User: What is the target?

Expert: It is a bacterial hemerythrin-like domain-containing protein, or possibly one domain of it.

User: Here are the sequences, with the antibody Fv's heavy chain (HC) and light chain (LC) numbered sequentially along each.

Target: MNAISQLTQQHRLCDADFALTEEAVRQADWPKARAVFQAFQRAMLQHFSLEEDSLFPAFEAATGSNMGPTAVMRNEHSQMRALMQDMDQLLSAEHAADYLSCADTLLILMQQHNMKEENILYPMCSQLITGFDAMVSAGSAA

Starting Fv: VH: DVQLKQSGSSLVQPSQSLSVTCTVSGFSLTSNPDHWVRQSPGKGLEWLGVISDEGDTEYNAAFISRLSITKDNSKSQVFFKMNSLQARDTAIYYCARSIQDPHLSWLIAYWGQGTSVTVSS VL: DIQVTQTPSSLSASLGGKVTITCKTSQDIFNFLAWYQHKPGKGPRLLIHYRNQLQPGIPSRFSGSGSGRDYSFSISNLEPEDIATYYCLQHFKGNTFGGGTKLEIK

Folding the sequences together gives this model.
């Protein structure tokens, strides 16, 4: 499986866990909501770490700059981390309405972020990074 | 509404340094990079460098040996210093703020009024 | 550094006419190409980003096209307020302005 397909699949798996968490919250199934949210958060943070530790540095080295596309992506990762921290606290307090409000914000950010990566950044990585497929396969296995 | 206000015009002697202060107002604290650009007679617009909110810099290679960009986020100020000015450095110097473009880049969008710098002989 | 060659350096055209300005880059910039209008006494005005995306409030008689290393900018139905100097900017790796094109209306 090539690197773009692997990274895109990670986005879809995160989307699925996000949706399962929202459903559990709407049903007031708090044990399930907490369990699925933890899985969602782990998957998101693992995906961010692959990008921040491997993909973004390789792109920055290939372009000679850290002020281009990856700077935008790093900033959006920071915003999404902050939202997930807030959502974790709201979920533990069983504040369904406030959780769903934060979730609506995160959903928009995730969709816009993922579209930019899938349609713009990842195609550039494929052209600019030597060993792109191997790097992503190695990072995904960890 | 974003506004960039620069220090006033300067007359500089050859081999001396130029310092320009840019104060940014309007938006709340965003992490948008700030740029310096000059317009010289005969060369048009020339990008000099950029500083991120975190203080990371990139410079035009032609200027890197004599250019320093710094900032003070508590005062919303960006500082430009260029050493060893010569007649060819006579220009209007602009600070500018970029915005996120929808296609994953920073796009220079807001400009200061310019600082006219004359290097006397 | 990415080099940008903008042509022509000057243009003279009639009201209602059309002009085209080109920018060539030393390497692929993945459509990270913007166009600016610059009038004396004002800061540059952003017209187009990402090769062909019009900024809000910019008339549709301004257009951009291109890809890779070759980009074009056109103004149709020229009006007197279009007298200015126009610049392309690559912003994929660092920032590089083209040399500019001074437009005059005869």
């Amino acid at each position: 499986m090539n690197a773009i397909s692997q990274l895109t699949q990670q986005h879809r798996l995160c989307d699925a866990d996000f949706a399962l968490t929202e459903e559990a919250v709407r049903q007031a199934d708090w044990p399930k909501a907490r369990a699925v949210f933890q899985a969602f958060q782990r998957a998101m943070l693992q995906h961010f770490s692959l990008e921040e530790d491997s993909l973004f540095p390789a792109f920055e080295a290939a372009t000679g700059s850290n002020m281009g596309p990856t700077a935008v992506m790093r900033n959006e990762h920071s915003q999404m981390r902050a939202l997930m921290q807030d959502m974790d606290q709201l979920l533990s307090a069983e504040h369904a309405a406030d959780y769903l409000s934060c979730a609506d914000t995160l959903l928009i950010l995730m969709q816009q972020h993922n579209m930019k990566e899938e349609n713009i950044l990842y195609p550039m990585c494929s052209q600019l990074i030597t060993g792109f497929d191997a790097m992503v396969s190695a990072g995904s296995a960890a | 509404d974003v506004q960039l206000k620069q220090s006033g015009s300067s007359l500089v002697q050859p081999s001396q340094s130029l310092s320009v202060t840019c104060t940014v107002s309007g938006f709340s604290l965003t992490s948008n990079p700030d740029h310096w650009v000059r317009q010289s007679p005969g060369k048009g617009l020339e990008w000099l460098g950029v500083i991120s909110d975190e203080g990371d810099t990139e410079y035009n290679a032609a200027f890197i040996s004599r250019l320093s960009i710094t900032k003070d986020n508590s005062k919303s100020q960006v500082f430009f210093k260029m050493n060893s000015l010569q007649a060819r450095d006579t220009a209007i110097y602009y600070c500018a703020r970029s915005i996120q473009d929808p296609h994953l880049s920073w796009l220079i969008a807001y400009w200061g009024q310019g600082t006219s710098v004359t290097v006397s002989s | 550094d990415i080099q940008v060659t903008q042509t022509p350096s000057s243009l003279s055209a009639s009201l209602g006419g059309k002009v085209t300005i080109t920018c060539k880059t030393s390497q692929d910039i993945f459509n990270f190409l913007a166009w600016y209008q610059h009038k004396p006494g004002k800061g540059p005005r952003l017209l187009i980003h990402y090769r062909n995306q019009l900024q809000p409030g910019i008339p549709s008689r301004f257009s951009g096209s291109g890809s890779g290393r070759d980009y074009s900018f056109s103004i149709s139905n020229l009006e007197p307020e279009d007298i200015a100097t126009y610049y392309c900017l690559q912003h994929f790796k660092g920032n590089t302005f083209g040399g500019g094109t001074k437009l005059e209306i005869k």

Where is the site?

Expert: It covers a target loop, G64 to G68, and helical surfaces bearing P69, V72, M73, I120, L121, M124 and L128. HC CDR-H2 meets the loop, while CDR-H3 and the LC cover the largely nonpolar helical patch. All structures and outcomes here are computed predictions, not measurements.

User: True or false: HC E58Y with LC F32Y and F92E would boost predicted affinity.

Expert: False; predicted affinity drops sharply. Originally, HC E58 hydrogen-bonds to target S65 and lies against M67, LC F32 touches P69 and M124, and LC F92 touches T63, M124 and L128. The variant cannot be placed reliably, so its contacts are unknown. Losing a hydrogen bond or putting charge beside nonpolar residues could hurt, but no single replacement can be blamed.

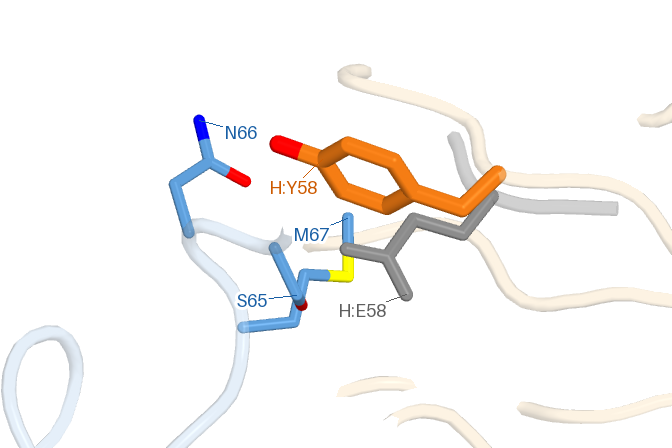
HC E58Y laid onto the earlier pose near target S65, N66 and M67, with the old side chain gray, the new one orange and target residues blue. In every panel, a dashed line is a polar contact in that particular model; the description keeps to bonds found in a majority of the models.

User: True or false: HC L104F strengthens modelled binding.

Expert: False; modelled binding gets weaker. HC L104, in CDR-H3, nestles among target P69, V72, M73, K116, I120 and L121. Phenylalanine reaches the same residues, so the contacts alone do not explain the loss. A rigid ring may fit this hollow less well than branched leucine.

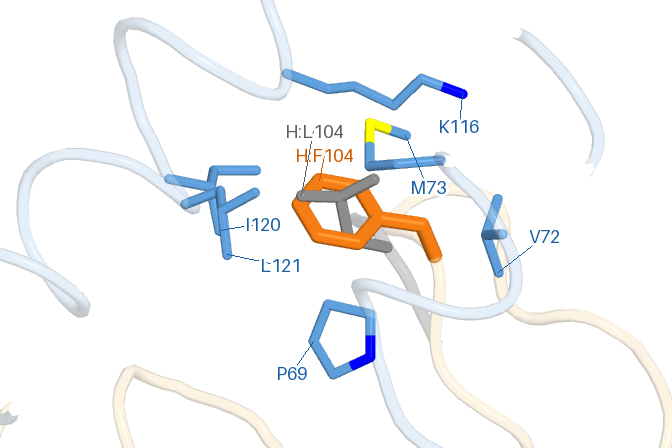
HC L104F among target P69, V72, M73, K116, I120 and L121.

User: Is the variant with HC T57L, P102W and L104F a weaker or stronger partner?

Expert: Weaker, the predictions suggest. HC position 57 only grazes target M67 with either side chain. HC P102 brushes K116, whereas tryptophan rests on M115. HC F104 keeps leucine's neighbors, and HC E58 loses its packing against S65. L104F is unfavorable alone and may contribute here, but the other replacements' effects cannot be separated.

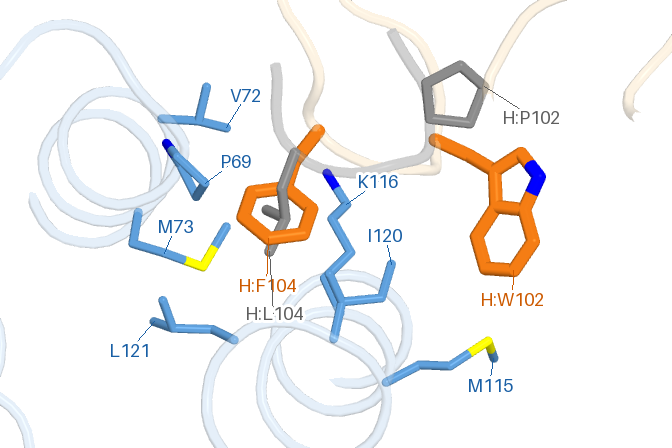
HC L104F and P102W with target P69, V72, M73, M115, K116, I120 and L121.

User: I need a binder at least as good as the best design so far. Does HC Q100L clear that bar?

Expert: No, it is predicted to fall short. Both glutamine and leucine at this CDR-H3 position touch target V72. However, HC E58 loses packing against S65, HC L104 against L121, and HC W106 against V72. Leucine seems a natural partner for valine, yet it may unsettle the surrounding fit.

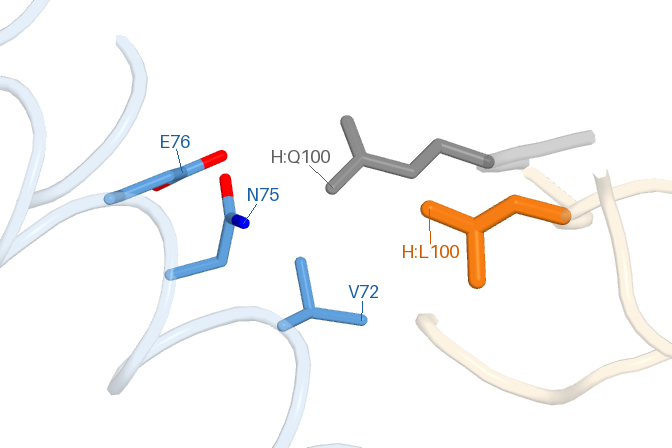
HC Q100L near target V72, N75 and E76.

User: True or false: LC F30Y would raise predicted affinity.

Expert: False; predicted affinity goes down. LC F30, in CDR-L1, lies across target M124, Q127 and L128. Tyrosine keeps Q127 and L128 but leaves M124, and LC F32 loses P69. In this setting, accommodating the hydroxyl may cost nonpolar packing. The starting Fv remains the best design so far.

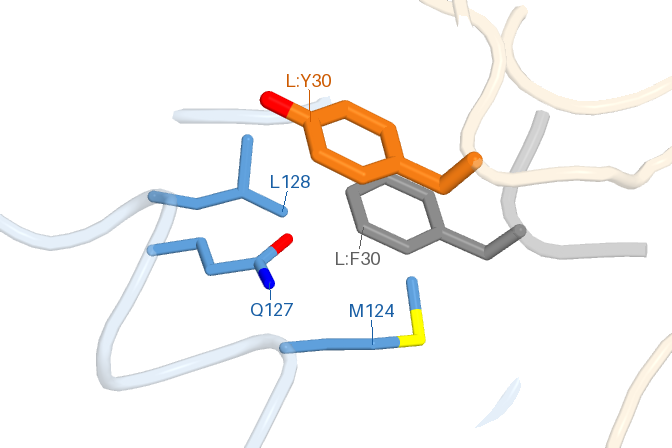
LC F30Y beside target M124, Q127 and L128.

User: True or false: HC P33Q strengthens computed binding.

Expert: True, computed binding improves. HC P33, in CDR-H1, has no consistent target contact. Glutamine reaches target M67, lying against it and hydrogen-bonding to its backbone. HC D56 also gains contact with M67, while HC W106 bonds to that backbone and meets G68. A longer side chain with an amide tip plausibly suits a loop with accessible backbone groups. This replacement is carried forward.

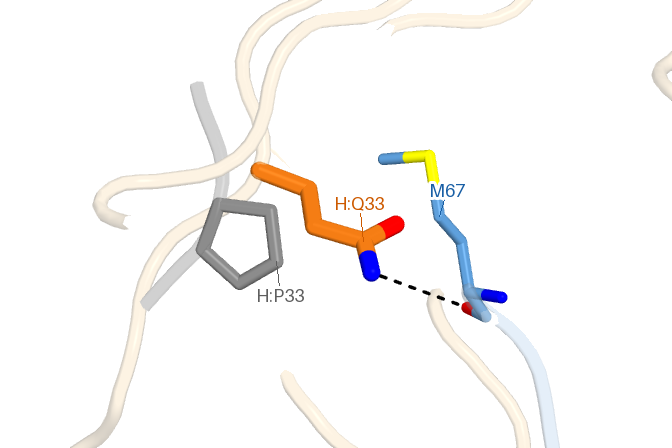
HC P33Q beside target M67.

User: Is the LC F92L variant a weaker or stronger partner?

Expert: Apparently neither, in the predictions. By now LC F92, in CDR-L3, rests only on target T63. Leucine just skims T63, S65 and M124, and LC K93 shifts from T63 to G64. The ring seems dispensable here, but this design is not adopted.

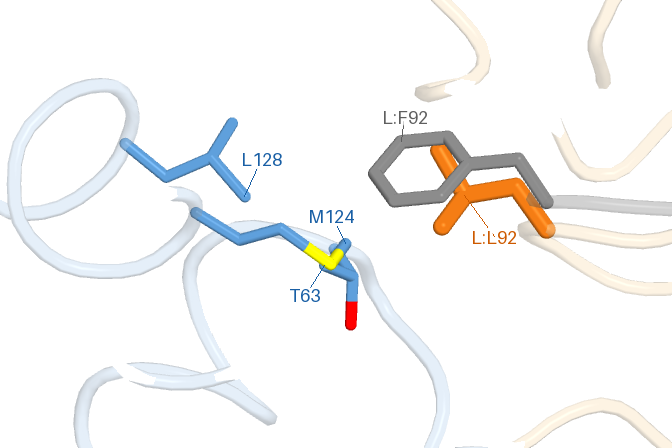
LC F92L near target T63, M124 and L128.

User: Does HC P102D at least equal the best design so far?

Expert: Yes, it is predicted to match it. HC P102, in CDR-H3, lightly touches target K116 and I120, and aspartate brushes only I120. Such marginal contact may explain why adding charge matters little here. Proline stays for now.

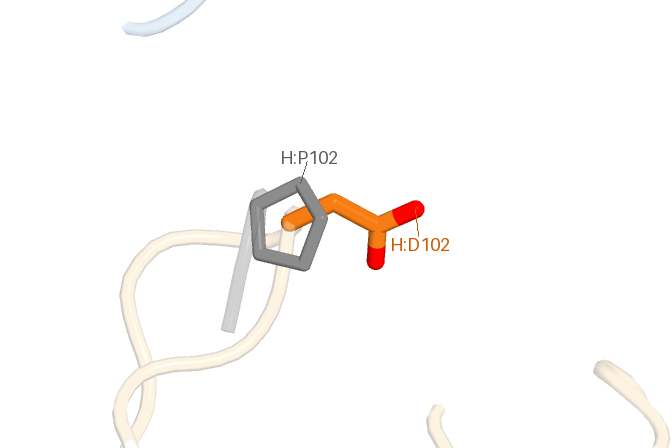
HC P102D, with no target residue close enough to be drawn.

User: True or false: LC F30Y would boost predicted affinity with HC Q33 present.

Expert: False; predicted affinity stays level. Of phenylalanine's target partners, tyrosine now keeps M124 and L128 and gives up Q127. Retaining M124 may be why it is tolerated this time. It brings no benefit in either setting, and LC F30 stays.

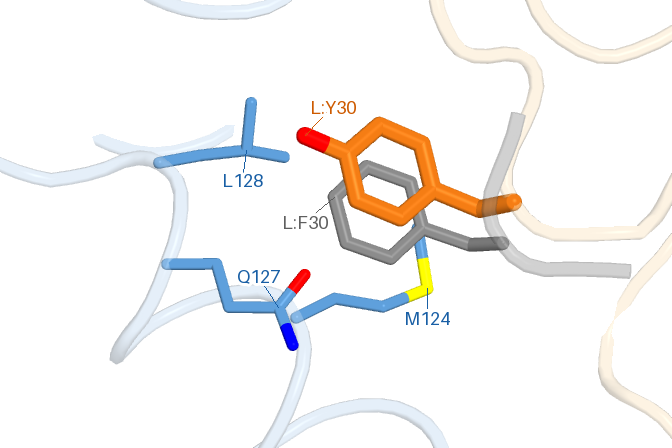
LC F30Y with target M124, Q127 and L128.

User: True or false: HC W106V with LC F92L and K93R strengthens modelled binding.

Expert: True, modelled binding improves. HC W106, in CDR-H3, bonds to the target M67 backbone and lies against G68 and V72; valine only grazes these residues. LC L92 skims T63 and M124 where phenylalanine rested on T63, and LC R93 touches T63 as lysine did. These thinner contacts do not explain the gain. Less bulk might ease the fit, but no replacement earns individual credit. All three are carried forward.

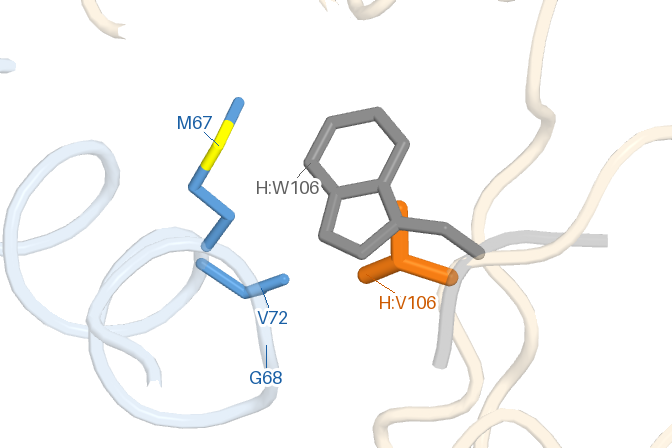
HC W106V near target M67, G68 and V72.

User: On this new background, is the HC P102D variant a weaker or stronger partner?

Expert: Stronger, it appears from the predictions. Aspartate, like proline, merely brushes target K116, with no salt bridge evident. Elsewhere, LC R93 trades packing on T63 for a hydrogen bond to its backbone. Removing proline may let the Fv settle differently, or the negative charge may weakly attract K116. Since the same replacement was neutral earlier, its benefit seems to depend on context. It is carried forward.

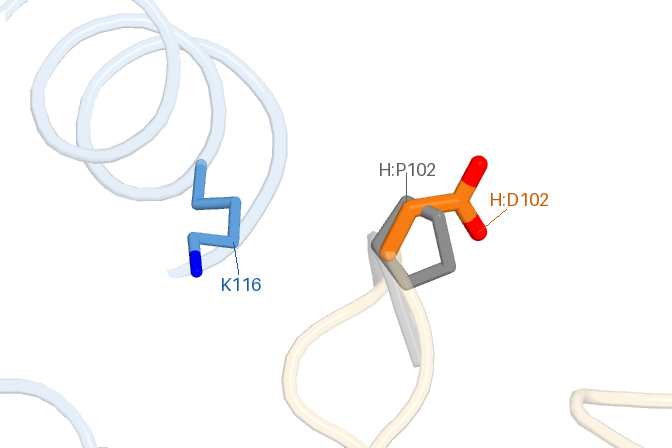
HC P102D near target K116.

User: Does LC D28M meet the bar set by the best design so far?

Expert: Yes, it is expected to match it. LC D28, in CDR-L1, grazes target Q127, while methionine finds no lasting partner. HC E58 gains a bond to the N66 backbone, HC V106 settles against G68, and LC L92 against T63. Meanwhile, HC D56 loses M67, and LC R93 loses G64 and its T63 bond. These shifts may cancel out, and LC D28 stays.

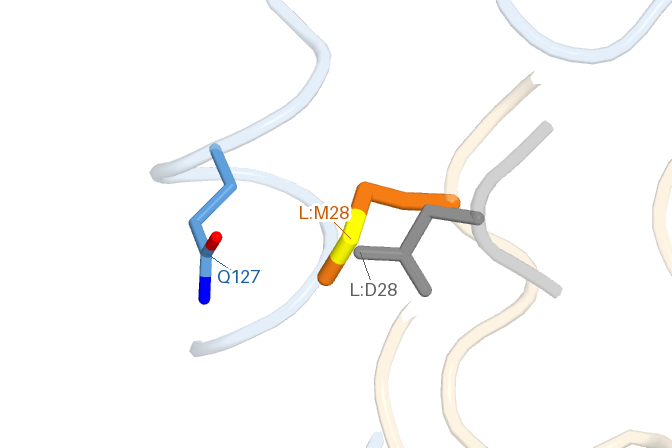
LC D28M near target Q127.

User: True or false: HC D56Y with LC F30I and F32L would boost predicted affinity.

Expert: False; predicted affinity falls steeply. Beforehand, HC D56 lies against target M67, LC F30 against M124, Q127 and L128, and LC F32 against P69 and M124. The variant yields no trustworthy arrangement. Removing both rings may strip away broad coverage of M124, though a bulky tyrosine beside M67 could also be responsible.

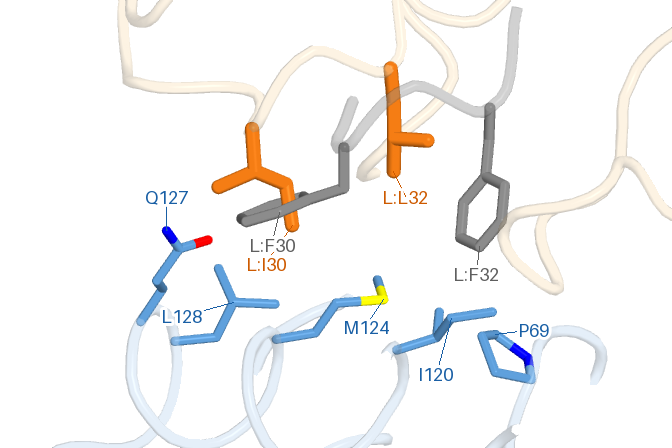
LC F30I and F32L with target P69, I120, M124, Q127 and L128.

User: True or false: HC T30V strengthens computed binding.

Expert: False; computed binding is essentially unchanged. HC T30, in CDR-H1, touches target N75, while similarly sized valine only brushes Q79. The hydroxyl seems to matter little at this polar edge, and threonine stays.

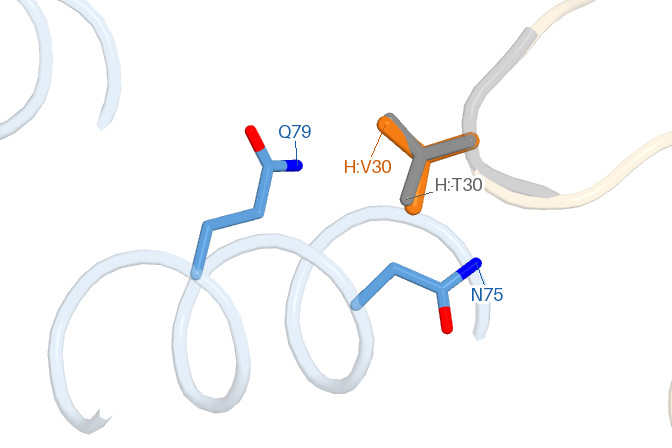
HC T30V near target N75 and Q79.

User: Which design is best overall?

Expert: The one carrying HC P33Q, P102D and W106V with LC F92L and K93R. It is predicted to bind far better than the starting Fv, with a confidently modelled interface.

Final Fv: VH: DVQLKQSGSSLVQPSQSLSVTCTVSGFSLTSNQDHWVRQSPGKGLEWLGVISDEGDTEYNAAFISRLSITKDNSKSQVFFKMNSLQARDTAIYYCARSIQDDHLSVLIAYWGQGTSVTVSS VL: DIQVTQTPSSLSASLGGKVTITCKTSQDIFNFLAWYQHKPGKGPRLLIHYRNQLQPGIPSRFSGSGSGRDYSFSISNLEPEDIATYYCLQHLRGNTFGGGTKLEIK

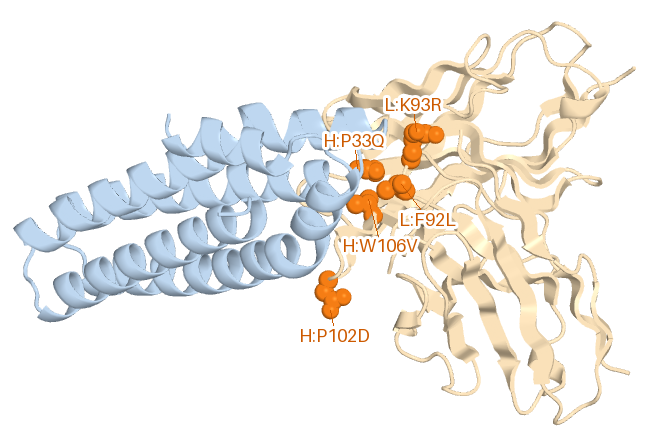
The final complex, with the target pale blue, the binder pale orange and side chains that differ from the start as orange spheres.

User: What does this target want from a binder?

Expert: The predictions favor nonpolar packing on the helices and hydrogen bonds to the loop and its flank. On the helices, they favor leucine at HC 104 and glutamine at HC 100, and retain phenylalanines at LC 30 and 32 over target M124, with HC H103 and LC Y50 against I120.

Along the loop, HC Q33 bonds to the target M67 backbone, HC E58 to S65, and LC R93 to the T63 backbone, while HC V50 and D56 flank M67. Smaller side chains at HC 106 and LC 92 are favored as a set with LC R93, and HC D102 helps in that setting.

The predictions argue against phenylalanine at HC 104 and leucine at HC 100, and show no gain from tyrosine at LC 30 or nonpolar replacements at LC 28 and HC 30. Both designs that change LC F32 together with a CDR-H2 contact and another LC ring fare far worse, so those combinations are best avoided.